Swapping side chains in a minibinder against an MXAN-0049 immunity domain

The target was the immunity MXAN-0049 protein domain-containing protein from Compostimonas suwonensis.

Target sequence: MCQGVGSGERRKLSDLARHPGPRLSDWQPPRVEIITWAGGSLVPVDFPSTSISSSFIMTRRTLEVLREVLSDDAEFLPLDNDEQELWALNPLKVLDALDLDRSTYWHTKPTLFVRDYVFKDDVIGDAAVFHLPPEQRVVGGVYVTERFVAEVEKHHLTGLTFKHLWG

Starting binder: MKRKIYPAFNSRLLQLFQSGRIRITLKKFDGNSIEPTVEAEEDYSDDEILFIIFFFLNFFLSN

Predicted starting complex, target first:
Amino acid sequence: MCQGVGSGERRKLSDLARHPGPRLSDWQPPRVEIITWAGGSLVPVDFPSTSISSSFIMTRRTLEVLREVLSDDAEFLPLDNDEQELWALNPLKVLDALDLDRSTYWHTKPTLFVRDYVFKDDVIGDAAVFHLPPEQRVVGGVYVTERFVAEVEKHHLTGLTFKHLWG
Amino acid sequence: MKRKIYPAFNSRLLQLFQSGRIRITLKKFDGNSIEPTVEAEEDYSDDEILFIIFFFLNFFLSN
Repeated sequence: MCQGVGSGERRKLSDLARHPGPRLSDWQPPRVEIITWAGGSLVPVDFPSTSISSSFIMTRRTLEVLREVLSDDAEFLPLDNDEQELWALNPLKVLDALDLDRSTYWHTKPTLFVRDYVFKDDVIGDAAVFHLPPEQRVVGGVYVTERFVAEVEKHHLTGLTFKHLWG
Repeated sequence: MKRKIYPAFNSRLLQLFQSGRIRITLKKFDGNSIEPTVEAEEDYSDDEILFIIFFFLNFFLSN
């Protein structure tokens, strides 16, 4: 698991999903540490685990594989770790891509969880990764398209699991 | 034009459910009315709890 070493560093990483927007120009790499799961799994992964969030941490190999498909959609924010080079993916596109009227929802207090997703193809365009507008308060963080998934599968990148929501 | 949309989850989250380190009790009332409760060995923030519920609903309960 890749985690900020203090509360400030952890907040800096968790804020990426809450407040979409560019950060690279004045980014100070937060210090992070790699925490192995339950003492058992020491197998290197291409997306090291974060705490529970939609943020993706990328190794150098992952960045090299995905840079072309992601270059128009995201920034790659360097992290400070003594053992390896790491980046956080910072998706920049905020797309009103979820059809809120045609989607259905779980009725939970007080947050909005989508049950059956309907998206808008024309809004998504050729995006590989995007946020929904934060003001919609839909739990889910970052969404990826088949463009992203295809590269991950083609190159057998490990560390992520995908769930097909729509399309 | 065939767009396919996915959330991505780190594989650690699936492993936490499979090992029993995170558990969800789901109370269903009517149709889409649910009350999830998250029990976990570690302390998670409110946002992390919401994301755990999001994962459970989409990965284990959907369809």

Every structure here, and every gain, loss or tie, was estimated by computation rather than measured.

Variant 1. The starting binder was our first template, the best design so far. We began with Y6V, in its first strand, where the tyrosine lay against target T145, E146, V149 and F162 through H164. The variant came out behind in the prediction. Valine kept the backbone hydrogen bond to target V144 but no longer reached T145, E146 or V149, so it was probably too short for this surface.

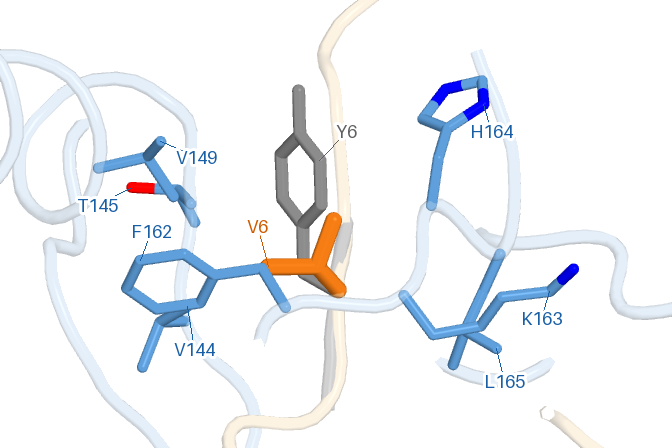
Y6V near target V144, V149 and H164, with the old side chain gray, the new one orange and target residues blue. Dashes in these pictures mark polar contacts in a single prediction; the text counts only contacts that most of the models share.

Variant 2. Next came A8M, F51Y and F59Y. In the first strand, A8 touched target F56 and F162; in the second helix, F51 met target I52 through S54, and F59 met T161. The prediction put this variant ahead, and it became the template. Methionine reached into a hydrophobic pocket of target F47, F56, L89, V142, V144, F148 and L160, while both tyrosines kept the old contacts. Filling that pocket was the likeliest reason, though A8M was never tested alone.

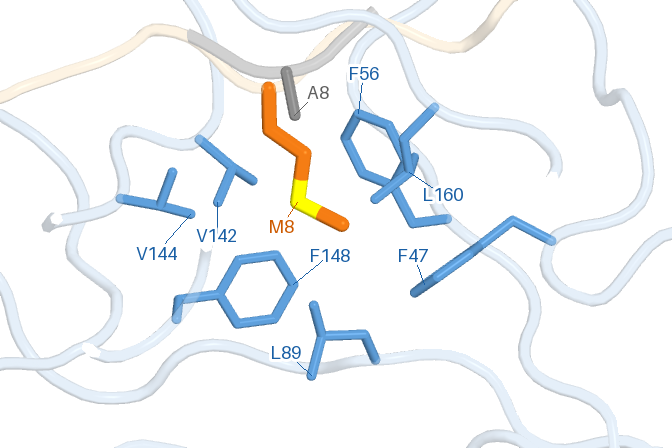
A8M among target F47, F56, L89, V142 and F148.

Variant 3. Here we had R3N, M8W and F9L. R3, near the binder's N-terminus, made a salt bridge with target E146, M8 filled the pocket, and F9 rested on target T161. This one came out far behind. The salt bridge was gone, leucine kept only a backbone bond to T161, and tryptophan missed target F47, L89 and F148. Its rigid ring may have fitted poorly, but any of the swaps could have contributed.

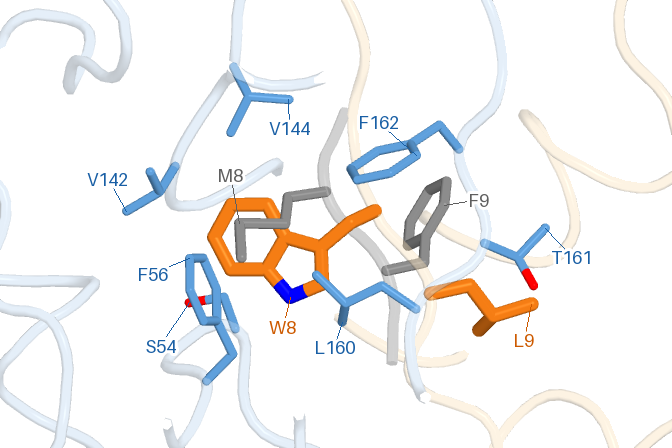
M8W and F9L beside target F56, V142, L160 and T161.

Variant 4. S33H changed a serine in the third strand that only grazed target H107. The prediction came out level with the template. Histidine made fuller contact with H107, which apparently added little.

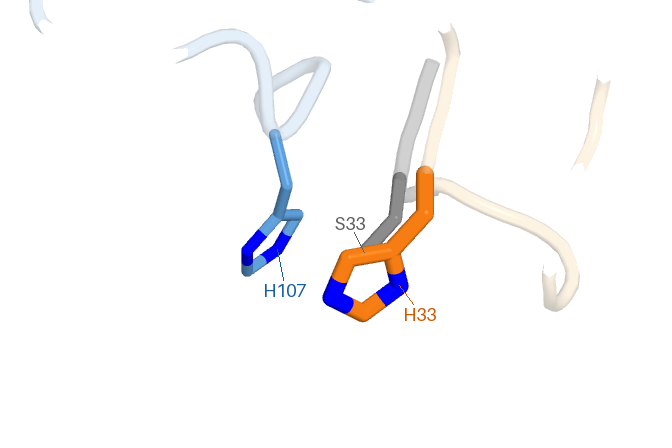
S33H next to target H107.

Variant 5. Then came L13F, I34R and N58T. L13, in the first helix, touched target I52; I34, in the third strand, lay on target W106 and T108; and N58, in the second helix, hydrogen-bonded to target Y117. Together the swaps fell behind in the prediction. All the new side chains merely brushed the target, so the loss plausibly reflected some mix of weaker hydrophobic packing and the missing hydrogen bond.

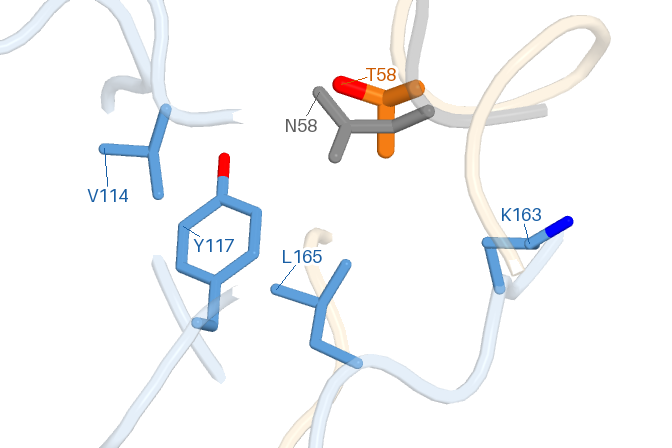
N58T near target Y117, K163 and L165.

Variant 6. This variant combined R3A, I5L and L57K. R3 paired with target E146, I5 nestled among target F119, I124, F130, Y143 and W166, and L57 leaned on target W106 and F113. It landed far behind the template. Leucine kept most of the isoleucine's neighbors, but alanine lost the salt bridge, and lysine brought a charge to an aromatic patch. Either of those last changes could have been costly.

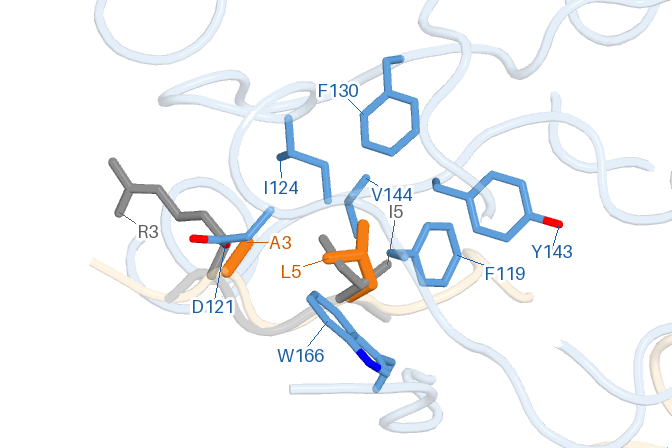
I5L and R3A with target F119, D121, I124 and W166.

Variant 7. We turned to I34N, Y44V and Y51K. I34 covered target W106 and T108, while both tyrosines touched target I52, with Y51 also reaching S53 and S54. The prediction left this variant far behind. Asparagine and valine hardly met the target, and lysine held only S54. Stripping hydrophobic cover from both patches at once may have been the problem.

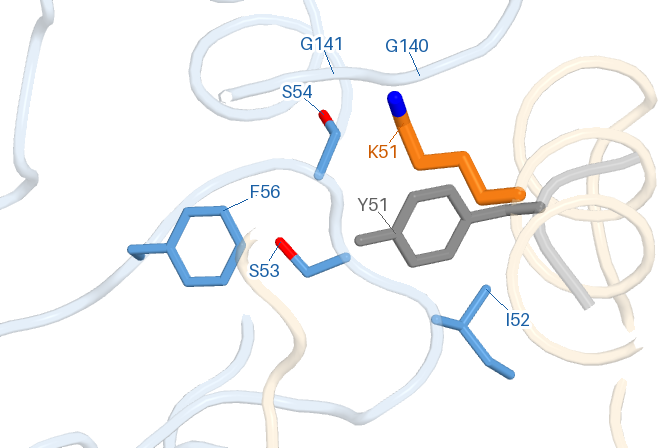
Y51K near target I52, S53 and S54.

Variant 8. F9N was a lone swap, at a residue that lay against target T161 and bonded to its backbone. It came out far behind. Asparagine lost that bond, and nearby binder S11 lost some of its hold on target G159 and L160. The phenylalanine may have steadied the end of the strand, a job for which a small polar residue is poorly suited.

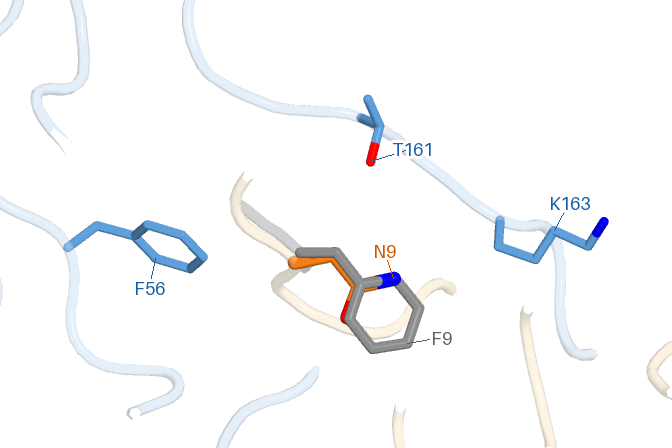
F9N with target F56, T161 and K163.

Variant 9. Y51F restored the original residue where tyrosine touched target I52, S53 and S54. Neither design came out ahead. Phenylalanine kept only S54 in this model, so the hydroxyl seemed dispensable and was unlikely to explain the gain in variant 2.

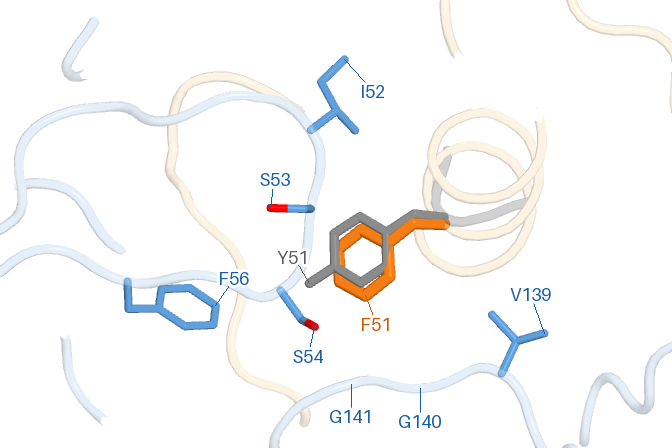
Y51F beside target I52, S53 and S54.

Variant 10. R3K, K4S and I5Y changed consecutive residues. R3 paired with target E146, K4 bonded to that residue's backbone, and I5 sat in the cluster around target F119 and W166. The result was far behind in the prediction. The strand had slipped by one position: K3 took the place of K4, S4 that of I5, and Y5 that of Y6. That shift probably upset the pairing with the target and left little serine to fill a hydrophobic site.

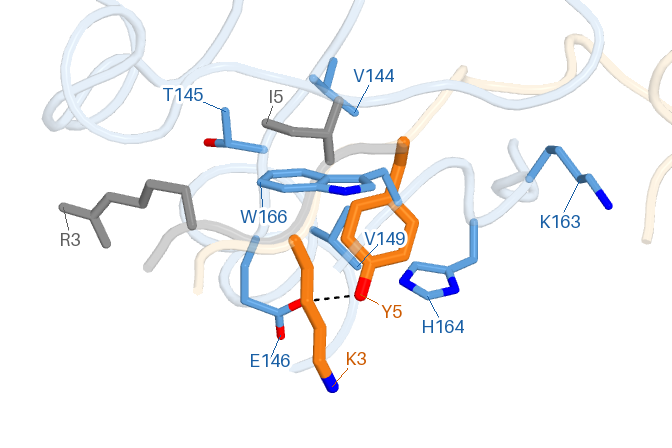
I5Y and R3K near target E146, V149, H164 and W166.

Variant 11. With Y6H we returned to the tyrosine stretched between target T145, V149 and H164. This variant finished behind the template. Histidine gained hydrogen bonds to target E146 and the H164 backbone, but contact with T145 was lost, as was binder R3's salt bridge. As with valine, a smaller side chain seemed to serve this site less well.

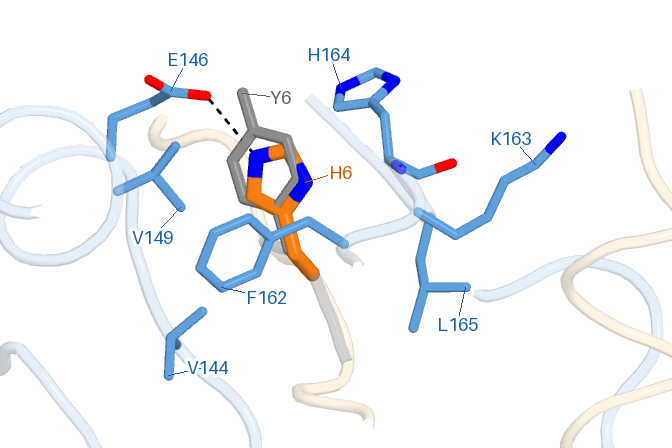
Y6H among target E146, V149, K163 and H164.

Variant 12. Next were P7N, N10H and L16K. P7 touched target K163 and L165, N10 bonded to the backbone of target F47 and P48, and L16 touched target I52. The prediction was essentially a tie. Asparagine added backbone bonds with target V142 and K163, histidine bonded to S55 instead, and lysine reached W37. Meanwhile binder M8 lost target F47 and L89, so gains and losses may have canceled.

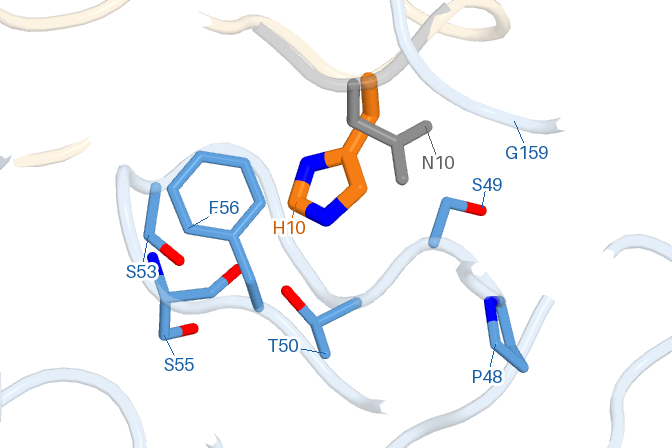
N10H near target P48, S49, S55 and F56.

Variant 13. L13M replaced the first-helix leucine resting on target I52. It came out even with the template. Methionine made the same contact, as one might expect from a similarly sized hydrophobic residue.

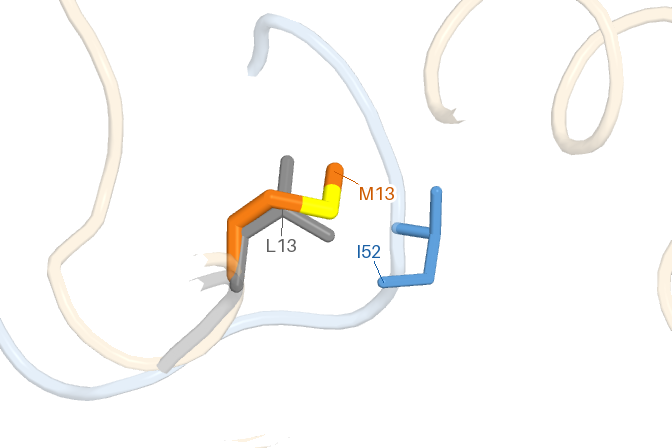
L13M beside target I52.

Variant 14. This one joined K2Y, F9Y and F54R. K2 touched target W166 and G167, F9 lay on target T161, and F54, in the second helix, met target F113, V139 and G140. In the prediction it slipped behind. Y2 kept only W166, Y9 preserved the old contacts, and arginine lost G140 while hydrogen-bonding to Y143. A charge on this nonpolar patch may have hurt, but the swaps were not separated.

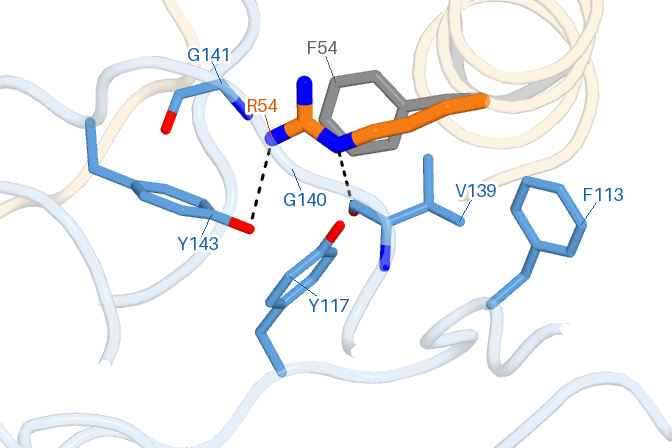
F54R with target F113, V139, G140 and Y143.

Variant 15. F54V changed only that phenylalanine against target F113, V139 and G140. The variant was neither ahead nor behind. Valine kept the same partners, suggesting that a smaller nonpolar side chain was enough here.

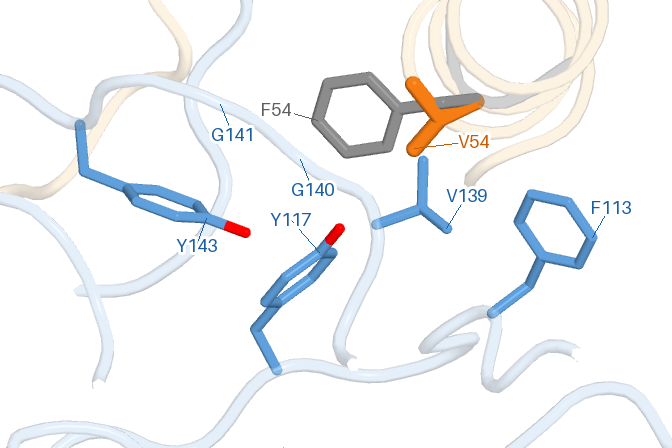
F54V with target F113, V139 and G140.

Variant 16. L14V altered a first-helix leucine that just skimmed target T161. The prediction hardly moved. Valine sat more closely against T161, evidently to little effect.

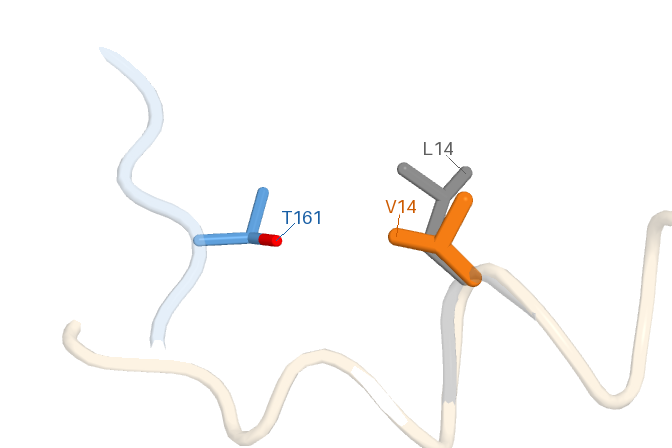
L14V next to target T161.

Variant 17. P7V replaced the proline in the first strand that touched target K163 and L165. It came out ahead in the prediction and became the template. Valine lay against target Y143 and L165, with a backbone bond to K163 that the previous template lacked. Asparagine had made similar contacts in variant 12 without a net gain, though alongside other swaps. Valine's nonpolar, branched side chain, well suited to a strand, may have made the difference.

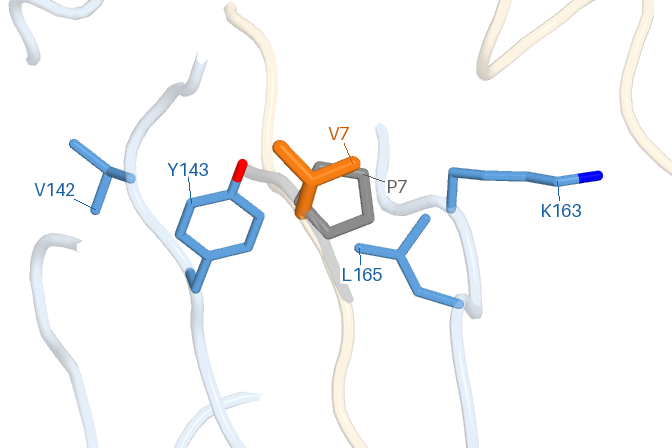
P7V near target Y143, K163 and L165.

Variant 18. Here the swaps were I5K, N10P and N32T. I5 sat among target F119, I124, F130 and W166, N10 bonded to the target P48 backbone, and N32, in a loop, bonded to target Y105, H107 and R115. The prediction placed it level with the template. Lysine lost F130 but still lay along F119 and I124 and formed a salt bridge with D121, perhaps compensating. Proline gave up the P48 bond, and threonine kept most of the loop's contacts.

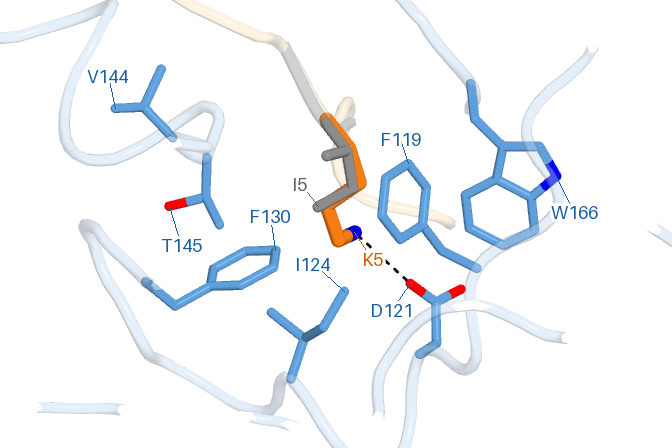
I5K among target F119, D121, I124 and F130.

The best design overall was variant 17, carrying P7V, A8M, F51Y and F59Y. It came out far ahead of the start, with a confidently predicted interface.

Final binder: MKRKIYVMFNSRLLQLFQSGRIRITLKKFDGNSIEPTVEAEEDYSDDEILYIIFFFLNYFLSN

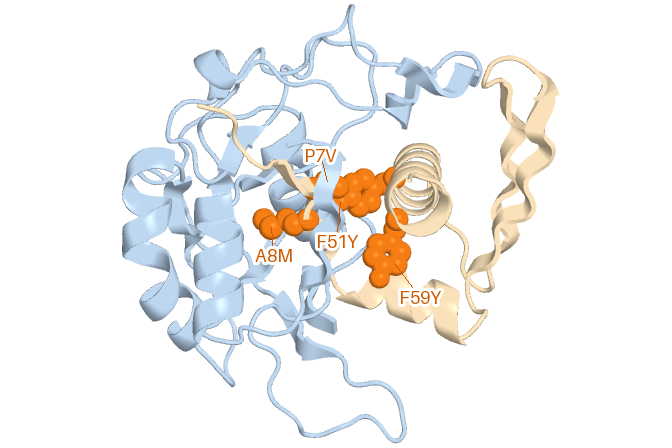
The final complex, with the target pale blue, the binder pale orange and side chains that differ from the start as orange spheres.

So what did this target want? Above all, the predictions favored a binder strand held in register against target V142 through E146 and T161 through W166. Along it, they favored tyrosine at 6 over smaller residues, valine over proline at 7, and phenylalanine over asparagine at 9. The best designs also had methionine at 8, reaching into the pocket around target F56 and F148. Position 5 accepted isoleucine or, in one combination, a lysine reaching target D121.

Away from the strand, the favored designs kept hydrophobic side chains at binder 34, 54 and 57 against target W106 and F113, and aromatic ones at 44 and 51 near target I52. Modest swaps at 13, 14, 33, 51 and 54 made little difference. The predictions argued against shrinking positions 6 or 9 to the residues tried. Less certainly, because these swaps came in groups, they argued against tryptophan at 8, losing R3, and putting charged or polar residues on the hydrophobic patch around target W106 and F113.